# A nanobody against a Rhodobacterales SGNH esterase

The target is an SGNH hydrolase-type esterase domain-containing protein from Rhodobacterales.

Target sequence: MIRQIFAIALLTLVLTGPQAMAQGRDGFRILVMGDSLMAMHKLVGLSVSSTVRRMTGAQVTDRAIGGARYFYRLPISGALGLNIKQQYHRGNWDWVVLNGGGNDLWLGCGCSRCEQRMNQLISRDGRRGVIPGFLSRLRQDGAQVIYVGYLRSPGVNSPIEHCADEGDEFDRRMARLAALDRGLHFMPLADMVPHGDLSYHALDRIHPSVKASRHIGARIANVIASHTQGTVSRNALTEN

Starting nanobody, numbered sequentially like the target: EVQLVESGGGLVQAGGSLRLSCVASGINDNIENVAWYRQPPGNERDWVATIQGSHVRYADSVKGRFTVSRDNAKNTLYLQMNSLEPEDTATYYCWDFDLFIWGQGTLVTVSS

All structures and outcomes here are computed rather than measured, so read every effect on binding as a prediction.

## The CDR3 loop and the target's W106 helix

Round 1 makes T50I + R57H + D98F, and the design ranks far better. In CDR3, D98 had no lasting contact, whereas F98 lies against the target's G66, G67, N103, W106 and L107. Glycines leave backbone exposed, which plausibly suits a flat ring. In CDR2, I50 rests on target P159, which threonine only grazed, and H57 stays against target H162 without arginine's hydrogen bond. The binder also repositions, so no single edit can take the credit. This design becomes the parent.

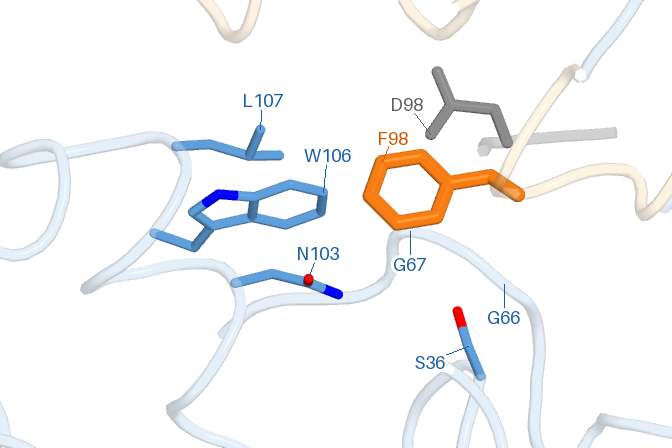
D98F near target G66, G67, W106 and L107, with the old binder laid onto the new pose, the old side chain gray, the new one orange and target residues blue. Each close-up shows one of several predicted models, with close polar atoms joined by dashes; the text counts only contacts that most of the models share.

Round 2, F97H + F100Y, ranks worse than the parent. Both edits make CDR3 rings more polar. H97 keeps the backbone hydrogen bond to target H207 but leaves target W106. Y100 gains a hydrogen bond to the backbone of target S36 and loses target A39, while the binder shifts. The new bond apparently does not repay the lost nonpolar contact.

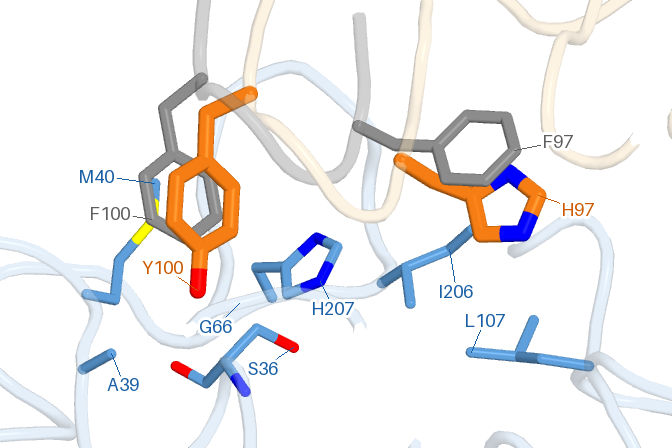
F100Y and F97H near target S36, A39, M40 and H207.

With I27A + F97L + F100V, round 3 ranks about level with the parent, which stays. Position 27, in CDR1, is off the interface. L97 touches the target's W106 and I206 but loses the backbone bond to H207, and V100 keeps only M40 and H207 of the target residues beside F100. In this combination, smaller nonpolar side chains seem an adequate substitute for the rings.

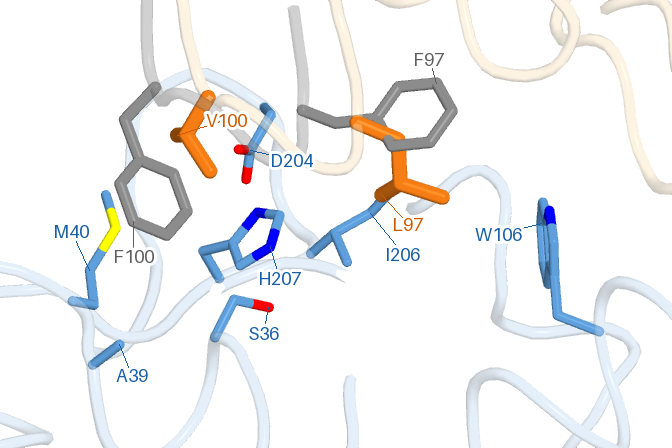
F100V and F97L near target M40, W106, I206 and H207.

Round 4 brings Q52V + F98D + F100A, and by the model the design is far less likely to bind. D98 forms a salt bridge with target R69 but gives up everything the ring covered. A100 loses touch with the target, and in CDR2 V52 cannot make glutamine's hydrogen bonds to target W106. The binder moves, and its W95 leaves target D204. A salt bridge looks like poor compensation for so much lost surface.

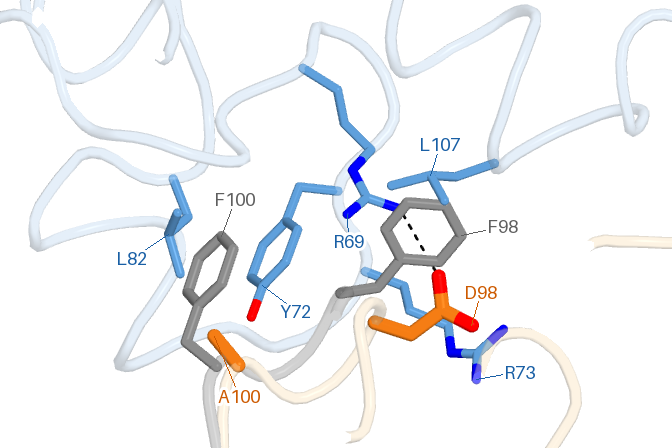
F98D and F100A near target R69, Y72 and L107, with the old binder laid onto the new pose.

N30L + Q52L + L99T ranks worse in round 5. Positions 30 and 99 make no regular contact before or after, so the visible change is at 52, where leucine trades target W106 for its neighbor L107. The binder's hydrogen bonds from W95 to target D204 and from F97 to target H207 also disappear. Leucine may fit awkwardly against the helix.

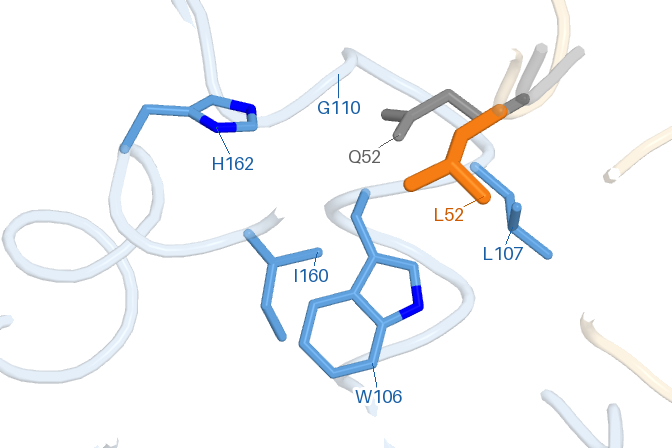
Q52L near target W106 and L107.

In round 6, Q52M + W95K + F98N ranks far worse. M52 touches target W106 and L107 without hydrogen bonding, and K95, in CDR3, swaps tryptophan's hydrogen bond with target D204 for a salt bridge. The small, polar N98 only brushes target G66 and G67. Losing the ring at 98 is a likely cost, though the other edits may contribute.

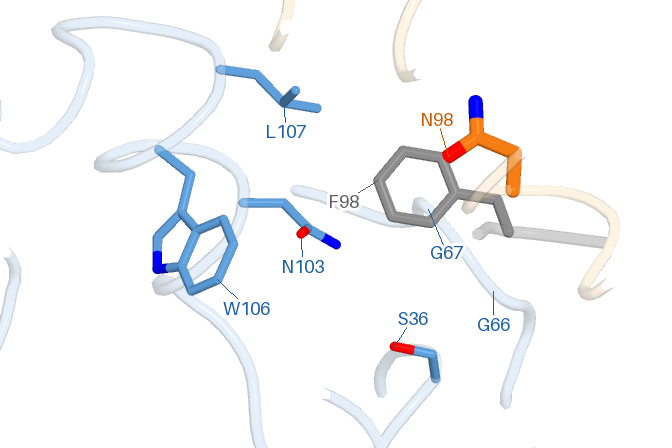
F98N near target G66, G67, N103, W106 and L107.

Round 7, L99A + F100G, leaves the design less likely to bind, by the model. Position 99 remains out of contact, while G100 has no side chain to cover the target's S36, A39, M40 and H207, and the binder settles differently. The bare patch probably matters, and glycine may also loosen the loop.

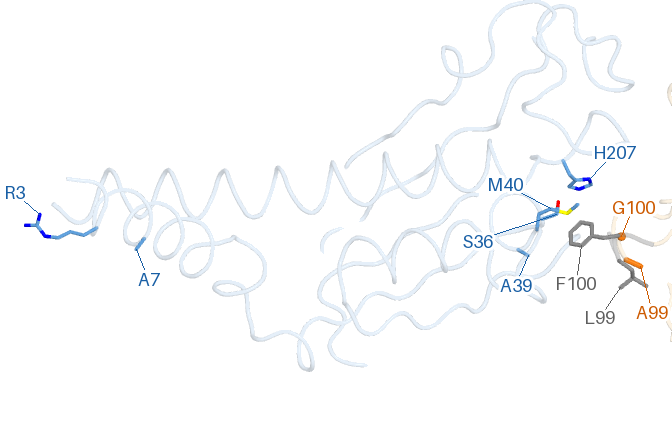
F100G and L99A with target S36, A39, M40 and H207.

## Where CDR2 and CDR3 flank W106

Round 8 pairs Q52A + F97Y and ranks better. A52 still touches target W106, although glutamine's hydrogen bonds are gone, so those bonds are evidently dispensable here. Y97 keeps phenylalanine's contact with target W106 and its backbone bond to target H207. With no new contact, the structure does not explain the gain. Both edits pass into the new parent.

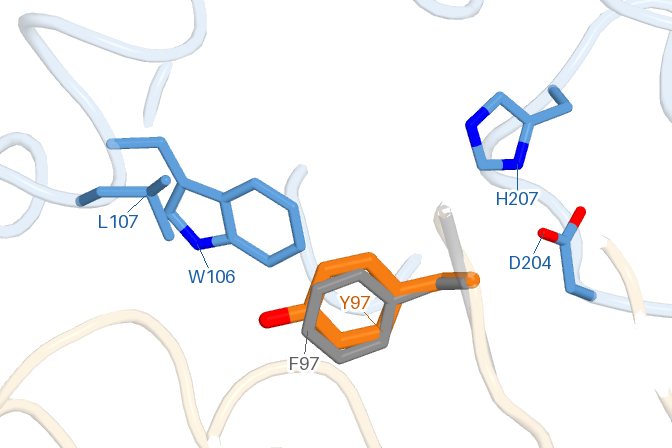
F97Y near target W106, L107, D204 and H207.

S54E + F100A, in round 9, ranks worse. In CDR2, S54 skimmed target L107, and E54 has no regular partner. A100 reaches only M40 of the target patch that phenylalanine covered, and the binder's W95 loses its hydrogen bond to target D204. As in round 7, the side chain at 100 may simply be too small.

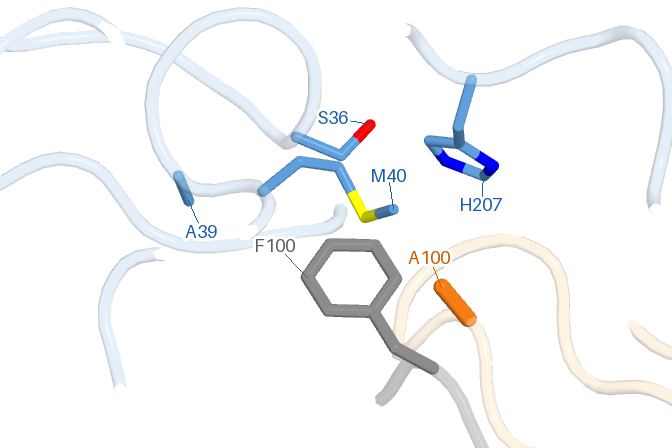
F100A near target S36, A39, M40 and H207.

Round 10 tries A52D + F100W, which ranks far worse. D52 hydrogen bonds to target W106, but puts a charge beside a largely nonpolar ring, where shedding water is probably costly. The bulkier W100 reaches target G66 and loses target H207. The binder's H55 also comes away from target C109 and G110. Either edit could be responsible.

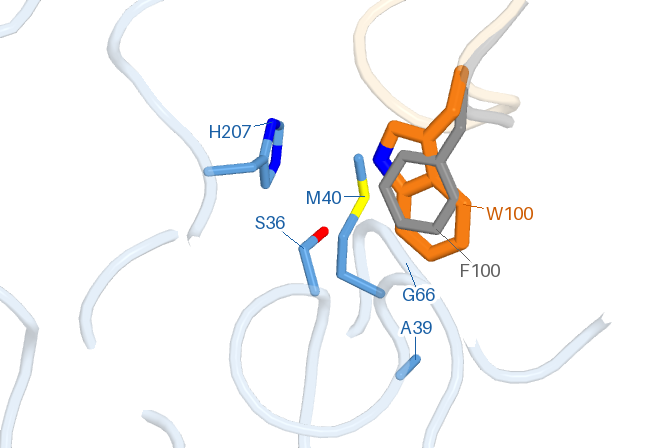
F100W near target S36, A39, M40, G66 and H207.

By the model, Y97M + F98L makes the round 11 design far less likely to bind. M97 stays on target W106 but loses the backbone bond to target H207. L98 holds only target G66, giving up G67, N103 and L107. Both replacements are hydrophobic, which suggests that this surface rewards the breadth and shape of a ring as well as its greasiness.

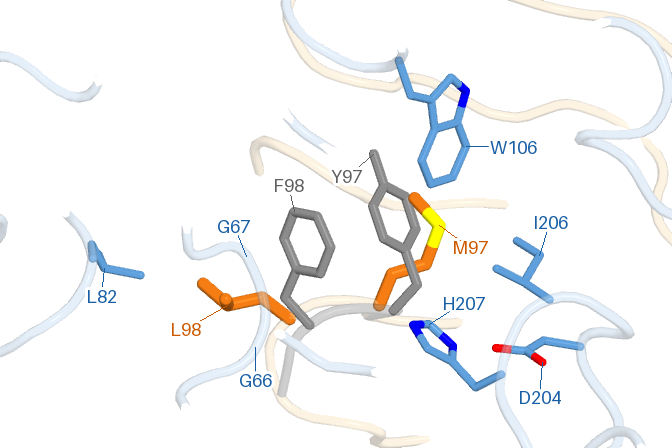
F98L and Y97M near target G66, G67, W106 and H207.

Round 12 makes D29H + A52P and ranks better. Position 29, in CDR1, is out of contact as either residue. P52 sits against target W106 as alanine did, and the binder's H57 gains a hydrogen bond to target H162. Proline may steady CDR2 in a useful shape, but its effect cannot be separated from removing the charge at 29. This design is now the parent.

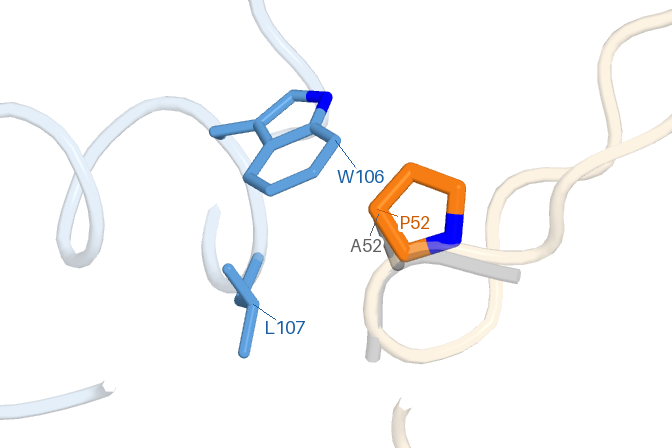
A52P near target W106 and L107.

## The target's glycine loop and the rim of the site

For round 13, N33L + G53R + Y97R ranks far worse. In CDR1, L33 loses asparagine's faint contact with target L107. R53 and R97 make hydrogen bonds to the target backbone at G108 and L107, but lie near the like charges of target R117 and R69, respectively. The binder shifts, and positions 50, 52 and 97 all leave target W106. Repulsion and the uncovered tryptophan plausibly outweigh the new bonds.

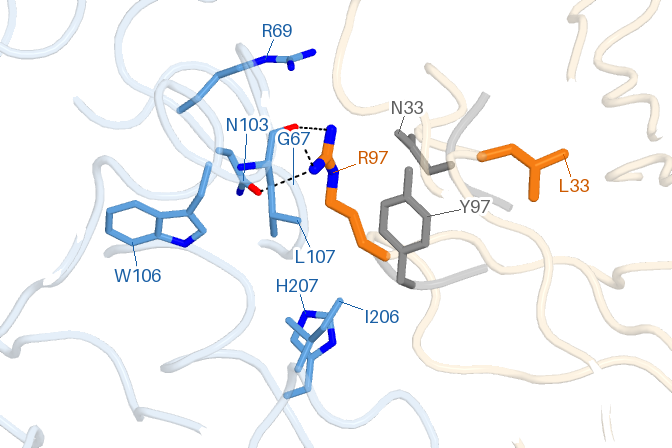
Y97R and N33L near target R69, W106, L107 and H207.

Round 14, N28Q + I50D + F98E, is far less likely to bind, by the model. Position 28 stays off the interface. D50 loses target W106 and hardly reaches target P159. E98 forms a salt bridge with target R69 but retains only target G67 from the ring's footprint. This echoes round 4, where pairing with that arginine also accompanied a large drop.

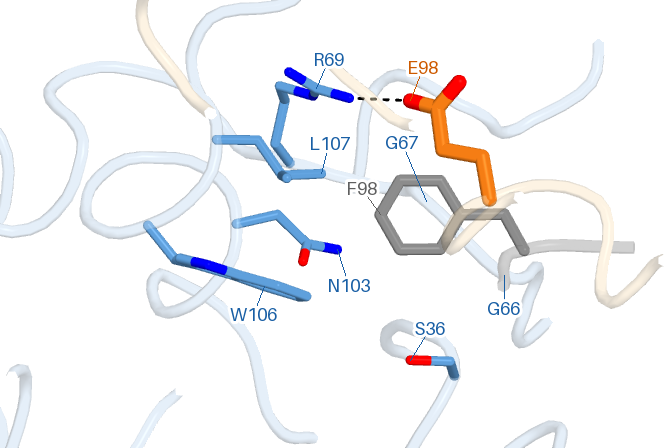
F98E near target G66, G67, R69, W106 and L107.

F98W + L99I + F100D ranks far worse in round 15. The model cannot place this binder reliably, so its contacts cannot be interpreted. Tryptophan may be too large for the space at 98, and aspartate may be ill suited to the patch around target M40, but both are guesses from the parent's structure.

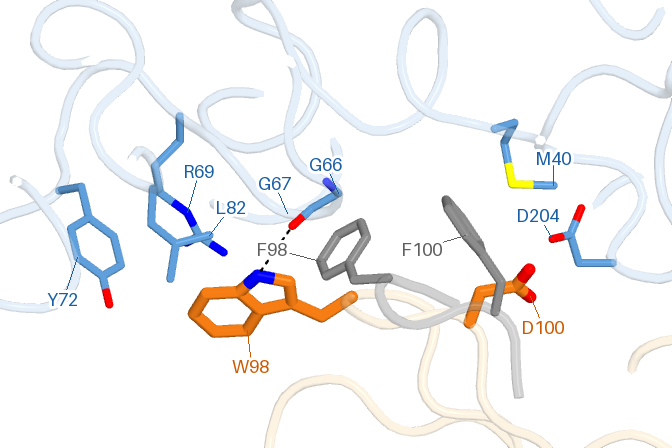
F98W and F100D with target M40, G66, G67 and R69.

Round 16 combines N28T + Y97W + F100L and ranks far worse. Position 28 again makes no contact. W97 touches target W106 but loses the backbone bond to target H207, and L100 keeps target S36 and M40 while losing A39 and H207. The binder's F98 also slips off target N103 and W106. Since round 3 tolerated valine at 100, crowding by the larger ring at 97 is a reasonable suspect.

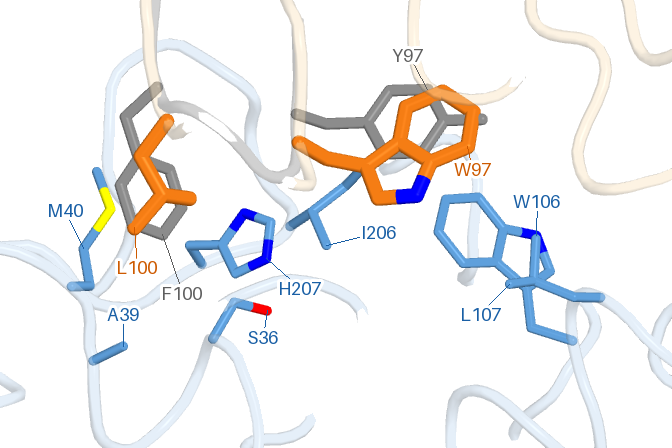
F100L and Y97W near target S36, M40, W106 and H207.

In round 17, P52I + H55L + W95L ranks far worse. I52 extends to target L107 as well as W106. In CDR2, H55 hydrogen bonded to the target backbone at G108 and G110, whereas L55 only grazes target C109 and G110. L95 remains beside target D204 without a hydrogen bond. Leucine's side chain cannot donate such bonds, which probably hurts at these polar sites.

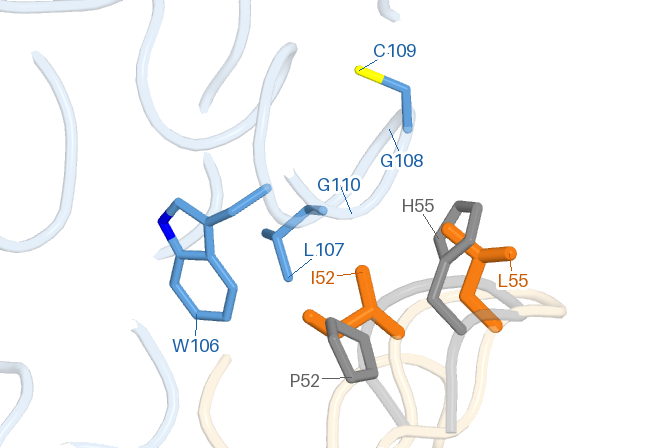
H55L and P52I near target W106, L107, G108, C109 and G110.

## The whole interface

The best design comes from round 12 and ranks far better than the start, with a confidently predicted interface. It carries T50I, A52P in place of the original Q52, R57H, D29H, F97Y and D98F.

Final sequence: EVQLVESGGGLVQAGGSLRLSCVASGINHNIENVAWYRQPPGNERDWVAIIPGSHVHYADSVKGRFTVSRDNAKNTLYLQMNSLEPEDTATYYCWDYFLFIWGQGTLVTVSS

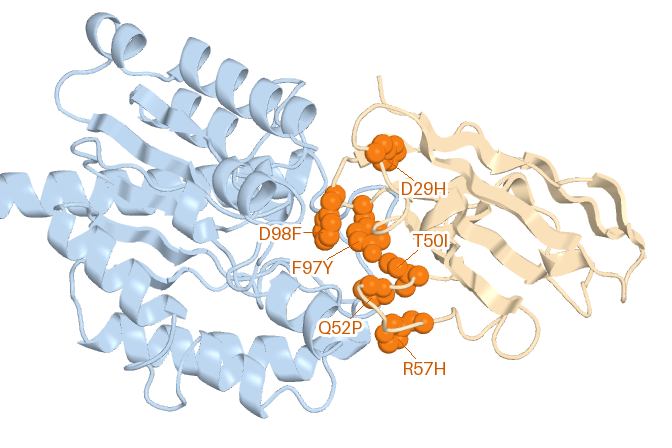
The final complex, with the target pale blue, the binder pale orange and side chains that differ from the start as orange spheres.

The predictions favor a binder that surrounds target W106 with well-fitted, mostly nonpolar side chains. That means isoleucine at 50, which also covers target P159, a compact proline or alanine at 52, and tyrosine or phenylalanine at 97. They favor phenylalanine at 98, spanning the target's G66 and G67 and the W106 helix, and at 100, covering target S36, A39, M40 and H207. Leucine at 97 with valine at 100 is tolerated.

Around this core, the model favors hydrogen-bonding rings: binder H55 for the target backbone at G108 and G110, H57 for target H162, and W95 for target D204. The unedited framework residues Y37, R45, D46, W47 and W102 hold the target's loops at N157 to P159 and L203 to R205, including a salt bridge from binder D46 to target R205.

The predictions disfavor charges at 50, 52, 97 and 98, arginines beside the target's own, and trading the ring at 98 for a salt bridge. Designs with tryptophan at 97, 98 or 100, or with glycine or alanine at 100, also rank worse. Every round combines edits, so these preferences are inferred from patterns across designs.